**Researcher:** The target is the toxin HigB from Bacteroidota. Its site is mostly helical, with a strand and a loop alongside, and mixes hydrophobic and charged side chains.

Target sequence: METSGSVMLRFDVIFLEEARDFLLNLDEKSRDKIIFNIDKAKIKTDKELFKKLRDEIWEFRTLFNKTHFRIFAFWDRDEEQETLVLATHGIIKKTDKTPKREIDKAEQIRLRYFELKKKKNDNKK

Starting nanobody: QLQLVESGGGLVQAGGSMRLSCAASRNTAGFFMGWHRQAPGKQRELVAKILGAFILYADSVKGRFTISRDNTKNTVYLQMNSLKVEDTAVYYCAAYNVPLDVTYWGQGTQVTVSS

In silico complex, binder last:
């Protein structure tokens, strides 16, 4: 459980493999700005930073150097553990058309995450 | 206005370990923190960077060095294990102000690895 000084965090963030890969393939300044904004969303509710898309899928939002970045994510609110947001993957938004394929991808990652989590909990019995 | 002071450098035998510390003069919440190094005649290079759960290492140090951060002490650490002569350099602590695109640097601490 992490606290940032005396500030209460809304959630912690875990970067899943494809989200990490996306960030590592960006230039340093774009990457750092995205992570900075994600860190800010942990403290402050702001729909320009973190916004619900559809169903269980949310997006972190960053505009930097006229480029729109999106990191898709979902919540894991386990009452026995800290509240988590899991970043699934990222895109550079080229048009205002469809994130549907990307939302579907994020949903498949989410389902796999909870399937694996269930297996781990069953094995601990 | 942000001052960074490194400590913990010195002379160490190859294969040994050393821990560097960097104390900040004030709260570093909202800053990325990191370590860079500069060997004689070379450009300063990133060693490790940390913001929250996102940590990045240079390929040359992965598996040997560990960056960590204690926000209650405004301190960042670099644990260096399995040291090599090639790790000999001045090590600089860095704090990155992302919104202003400004980096604050410490004065550096010398690490010398002898064979």
């Amino acid at each position: 459980m992490e606290t940032s000084g005396s500030v209460m965090l809304r959630f912690d963030v875990i970067f899943l493999e494809e989200a990490r890969d996306f960030l590592l393939n960006l230039d340093e300044k774009s990457r750092d700005k995205i992570i900075f904004n994600i860190d800010k969303a942990k403290i402050k509710t702001d729909k320009e930073l973190f916004k619900k898309l559809r169903d269980e899928i949310w997006e972190f939002r960053t505009l930097f150097n006229k480029t729109h970045f999106r990191i898709f994510a979902f919540w894991d609110r386990d009452e026995e553990q800290e509240t988590l947001v899991l970043a699934t993957h990222g895109i550079i938004k080229k048009t205002d058309k469809t994130p549907k394929r990307e939302i579907d991808k994020a949903e498949q990652i989410r389902l796999r995450y909870f399937e694996l989590k269930k297996k781990k909990n069953d094995n601990k019995k | 206005q942000l001052q960074l002071v490194e400590s913990g450098g010195g002379l160490v035998q190859a294969g040994g370990s050393m821990r560097l510390s960097c104390a900040a003069s004030r709260n570093t919440a909202g800053f990325f923190m990191g370590w860079h190094r500069q060997a004689p005649g070379k450009q300063r290079e990133l060693v490790a960077k940390i913001l929250g759960a996102f940590i990045l290492y240079a390929d040359s140090v992965k598996g040997r060095f560990t960056i960590s951060r204690d926000n209650t002490k405004n301190t960042v650490y670099l644990q260096m294990n399995s040291l090599k002569v090639e790790d000999t350099a001045v090590y600089y602590c860095a704090a990155y102000n992302v919104p202003l695109d400004v980096t604050y640097w410490g004065q550096g601490t010398q690490v010398t690895v002898s064979s």

**Modeller:** Every structure and outcome here is predicted, and none is measured. Numbering is sequential along each chain, not by an antibody scheme. Each step alters the best design so far, the template.

**Researcher:** What comes of F32G with K49I?

**Modeller:** The pair is predicted to be strongly deleterious. In the template, Phe32 of CDR1 rests on target Asp32 and Ile35, while Lys49 of CDR2 forms salt bridges with target Glu28 and Asp32, despite the target's positive Arg31 nearby. With ring and charge both gone, the binder cannot be placed reliably, and either loss could be responsible.

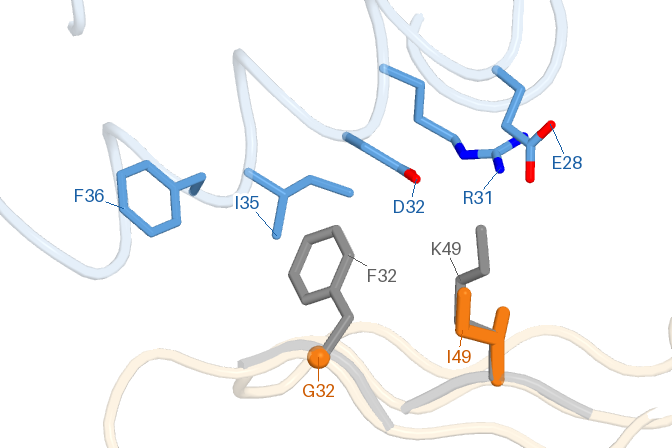
K49I and F32G on the template's pose near target Glu28, Asp32 and Ile35, with old side chains gray, new ones orange and target residues blue. The close-ups each come from a single predicted structure, whose polar contacts are dashed; the description keeps to bonds found in a majority of the models.

**Researcher:** And F54V, in CDR2?

**Modeller:** It is predicted to be deleterious. Binder Phe54 spans target Phe15, Arg20, Leu23, Leu24 and Ile35. Valine reaches only Phe15 and Ile35, so it probably underfills this largely hydrophobic patch.

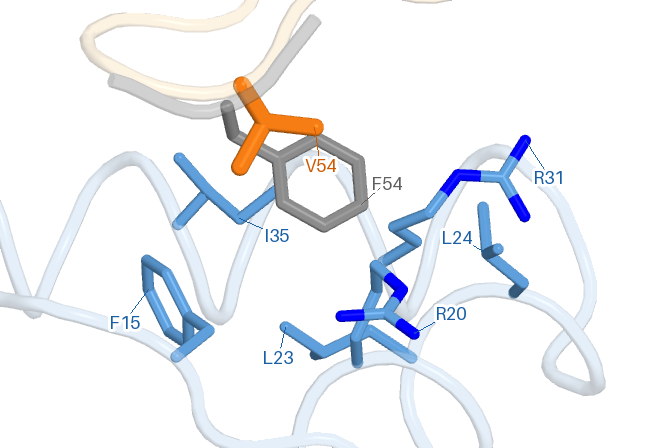
F54V with target Phe15, Arg20, Leu23, Leu24 and Ile35.

**Researcher:** What about M33L with G52S?

**Modeller:** This step is predicted to be beneficial, and becomes the template. Binder Gly52 has no stable contact, whereas serine lies against target Asp39 and hydrogen-bonds to it and Lys42. A hydroxyl can both donate and accept, which suits that charged pair. Binder Leu51 also gains target Phe36, and binder Tyr96 gains target Asp32, while binder Phe54 leaves target Arg20. Binder position 33 makes no lasting contact either way, but may contribute indirectly.

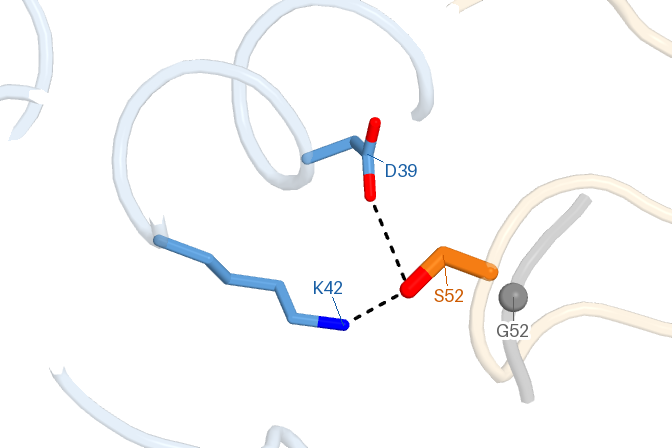
G52S beside target Asp39 and Lys42.

**Researcher:** How do S52T and P99A fare?

**Modeller:** Together they are predicted to be deleterious. Threonine keeps serine's hydrogen bonds to target Asp39 and Lys42, but in CDR3 alanine loses proline's packing against target Phe36. That loss is the likelier cause, though neither swap is isolated.

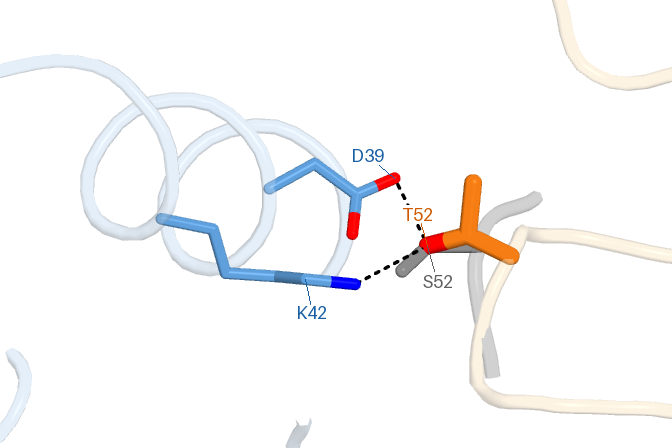
S52T beside target Asp39 and Lys42.

**Researcher:** What does K49Y do alone?

**Modeller:** The swap is predicted to be strongly deleterious, leaving no dependable pose. Tyrosine cannot replace lysine's salt bridges to target Glu28 and Asp32, which suggests that the positive charge anchors the binder.

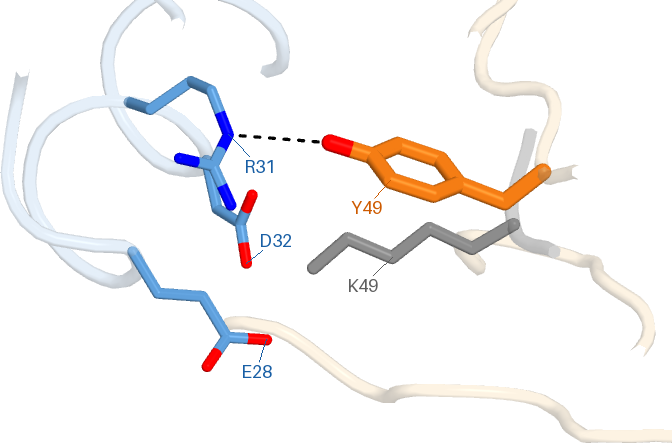
K49Y with target Glu28, Arg31 and Asp32.

**Researcher:** And L51I?

**Modeller:** That is predicted to be neutral, so the template keeps leucine. Isoleucine holds target Ile35 and trades target Phe36 for Arg31. Binder Phe32 picks up target Phe36, binder Phe54 exchanges target Arg31 for Arg20, and binder Ser52 loses its packing on target Asp39 and its bond to Lys42. Gains and losses seem to cancel.

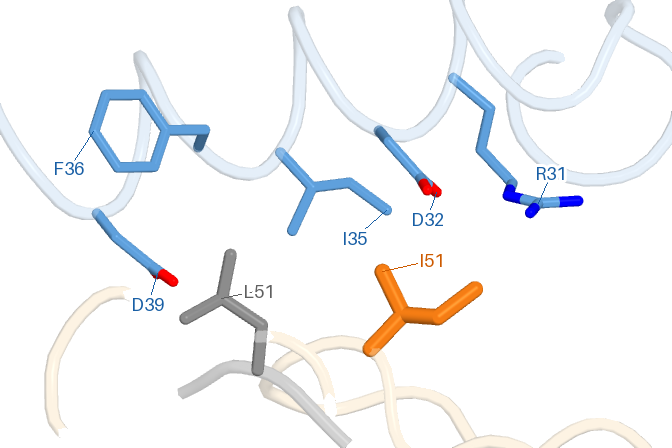
L51I among target Arg31, Ile35 and Phe36.

**Researcher:** What happens with S52W?

**Modeller:** It is predicted to be strongly deleterious. Tryptophan still touches and hydrogen-bonds to target Asp39, but the bond to target Lys42 goes, as does the one from binder Ile55's backbone to target Arg20. The bulky ring may push CDR2 out of position.

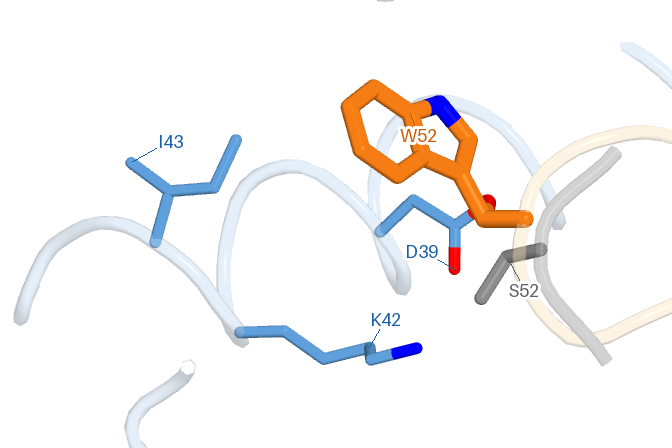
S52W with target Asp39, Lys42 and Ile43.

**Researcher:** How about K49W, S52R, Y96W and D101W together?

**Modeller:** The set is predicted to be strongly deleterious, and the binder sits differently. Its Trp49 meets target Asp39, while its Arg52 takes over the salt bridges to target Glu28 and Asp32. Binder position 96 moves from target Asp32 to Ile35. Binder Asp101's salt bridge to target Lys29 gives way to tryptophan against target Phe15, Arg20 and Leu24. These new contacts apparently cannot make up for the original arrangement.

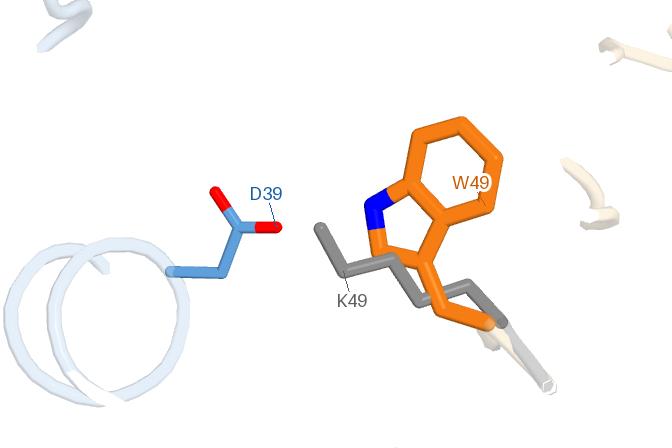
K49W near target Asp39, with the template binder laid onto the variant's pose.

**Researcher:** And Y96L, in CDR3?

**Modeller:** Leucine there is predicted to be deleterious. Binder Tyr96 lies against target Asp32, which leucine only grazes, so the ring's reach probably matters.

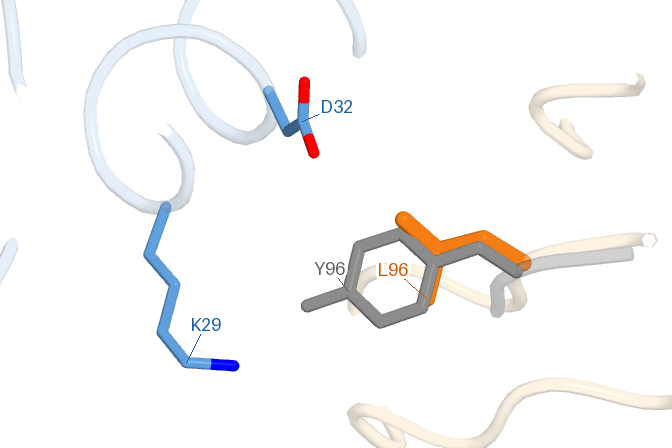
Y96L with target Lys29 and Asp32.

**Researcher:** What of L56Y with V98K?

**Modeller:** This pair is predicted to be strongly deleterious, and no trustworthy pose emerges. Binder Leu56 only brushes target Arg20, Leu24 and Arg31, whereas binder Val98 nestles against target Asp32, Lys33 and Phe36. Lysine may spoil that fit and repel target Lys33, but the tyrosine could share the blame.

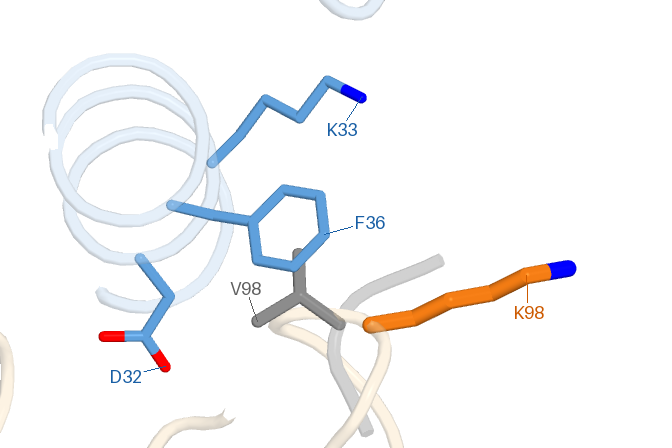
V98K with target Asp32, Lys33 and Phe36.

**Researcher:** How do F32M, S52N, A53L and F54M fare?

**Modeller:** They are predicted to be strongly deleterious, with a shifted pose. Binder Met32 keeps the old contacts, but binder Asn52 bonds to target Asp39 without Lys42. Binder Leu53 skims target Asp12 and Lys42 instead of Val13 and Phe15. Binder Met54 trades target Leu23 and Arg31 for Val13, Ile38 and Asp39. Binder His36 gains a hydrogen bond to target Glu28, yet the backbone bond to target Arg20 is lost. No one swap can be singled out.

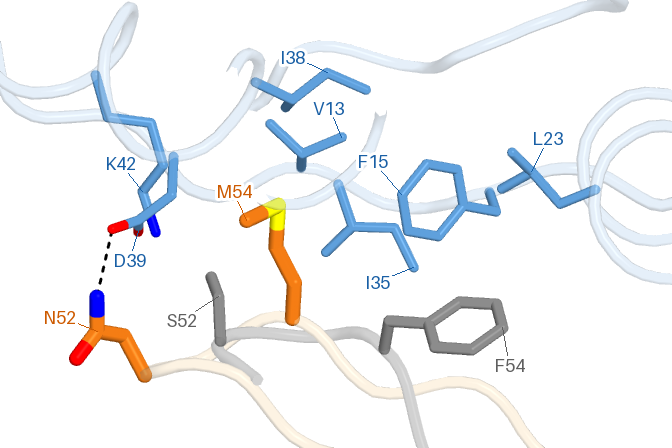
F54M and S52N with target Phe15, Ile35, Asp39 and Lys42.

**Researcher:** And T28V, in CDR1?

**Modeller:** It is predicted to be beneficial, and joins the template. Neither threonine nor valine touches the target consistently, so the contacts do not explain the gain.

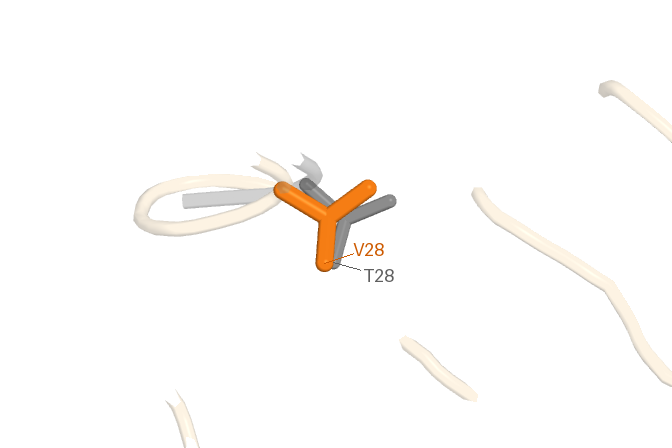
T28V, with no target residue near enough to draw.

**Researcher:** What comes of F32N, K49Y, A53E and D101Q?

**Modeller:** The combination is predicted to be strongly deleterious, with no reliable placement. It removes the charges that pair with target Glu28, Asp32 and Lys29, and the ring covering target Ile35. It also puts an acid where binder Ala53 now meets target Phe15. K49Y is already damaging alone in an earlier template, so it may suffice.

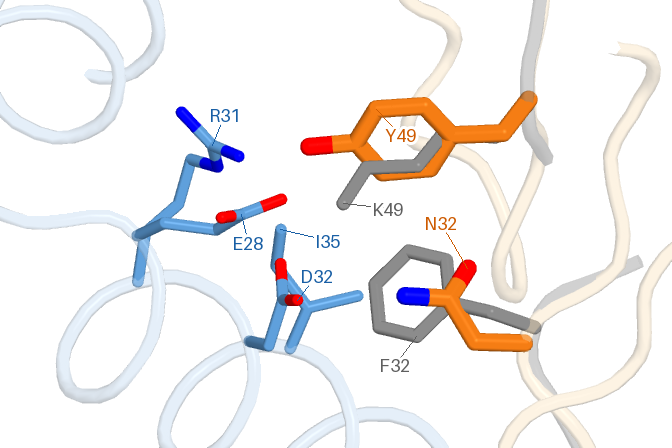
K49Y and F32N on the template's pose, near target Glu28, Asp32 and Ile35.

**Researcher:** And K49N with A53L?

**Modeller:** These are also predicted to be strongly deleterious, and the pose is uncertain. Asparagine is polar but short and uncharged, probably a poor partner for target Glu28 and Asp32. Leucine might also crowd target Phe15, where alanine fits.

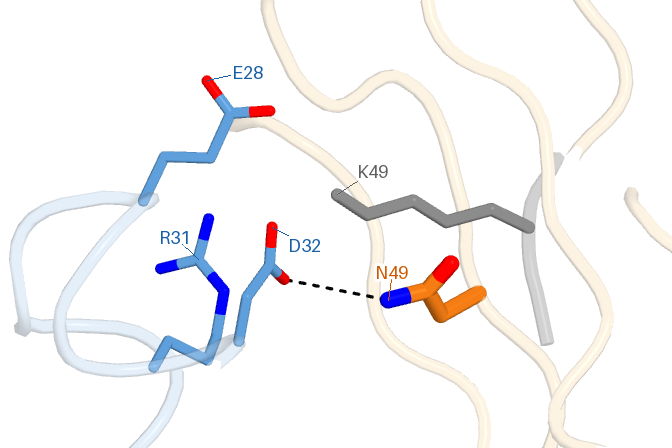
K49N with target Glu28, Arg31 and Asp32.

**Researcher:** What about G30R, K49T, L51I and Y96D?

**Modeller:** This step is predicted to be strongly deleterious, again without a credible pose. Binder Gly30 lies at the edge of target Phe36 and Asp39, and binder Leu51 packs against both and Ile35. L51I alone is neutral earlier, so likelier causes are losing binder Lys49's salt bridges and placing an aspartate beside target Asp32.

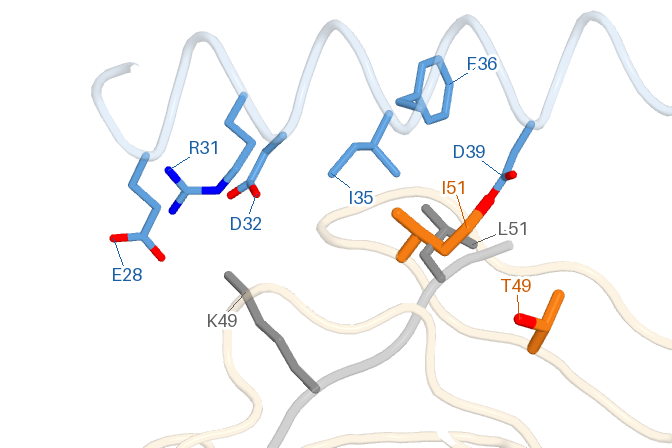
L51I and K49T with target Glu28, Asp32, Ile35 and Phe36.

**Researcher:** What does A53S do?

**Modeller:** It is predicted to be neutral, and the template stays. Alanine's packing on target Phe15 is replaced by a hydrogen bond to the backbone of target Val13, apparently an even trade.

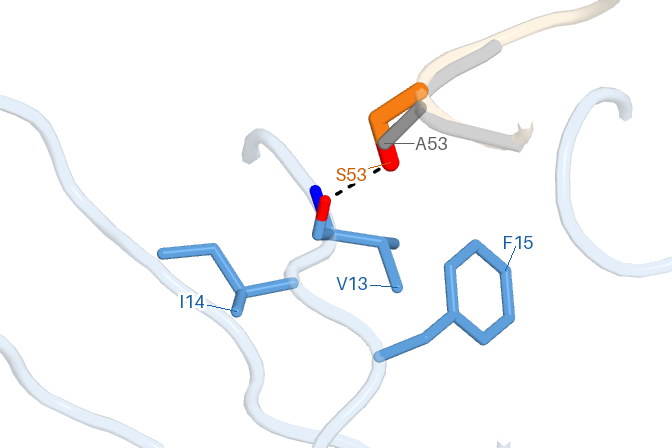
A53S beside target Val13, Ile14 and Phe15.

**Researcher:** And S52G, A53S, L100K and V102R together?

**Modeller:** They are predicted to be beneficial, and all are kept. Binder Ser53 now both bonds to target Val13's backbone and packs against Phe15. Binder Gly52 only grazes target Asp39 and Lys42, giving up serine's packing and hydrogen bond, though its flexibility might help its neighbour settle. Binder positions 100 and 102 have no persistent contact before or after. The credit cannot be divided among the swaps.

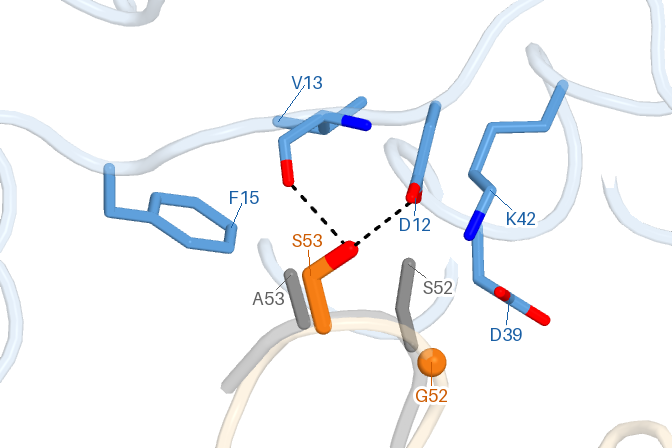
A53S and S52G with target Val13, Phe15, Asp39 and Lys42.

**Researcher:** Which design is best overall?

**Modeller:** That one, which is predicted to be far better than the start and has a confidently modelled interface. It carries T28V, M33L, A53S, L100K and V102R, with position 52 back to glycine.

Final sequence: QLQLVESGGGLVQAGGSMRLSCAASRNVAGFFLGWHRQAPGKQRELVAKILGSFILYADSVKGRFTISRDNTKNTVYLQMNSLKVEDTAVYYCAAYNVPKDRTYWGQGTQVTVSS

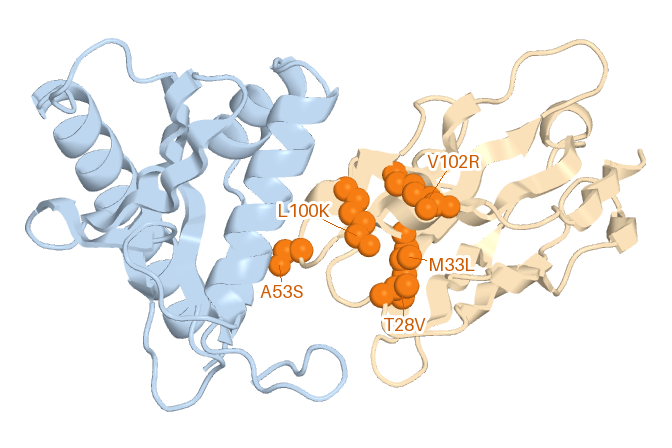
The final complex, with the target pale blue, the binder pale orange and side chains that differ from the start as orange spheres.

**Researcher:** What does this target want from a binder?

**Modeller:** The predictions most clearly favor binder Lys49, paired with target Glu28 and Asp32. They also favor aromatic rings: binder Phe54 on the patch around target Leu24 and Ile35, and binder Tyr96 against target Asp32. Binder Phe32, Val98, Pro99 and leucine or isoleucine at 51 cover the helix face around target Ile35 and Phe36, while binder Asp101 pairs with target Lys29, although of these only position 51 is changed alone.

Small residues are favored at binder positions 52 and 53, with Ile55's backbone bond to target Arg20 preserved. The predictions argue against replacing the binder's Lys49, shrinking its Phe54 or Tyr96, or putting a bulky side chain at its position 52.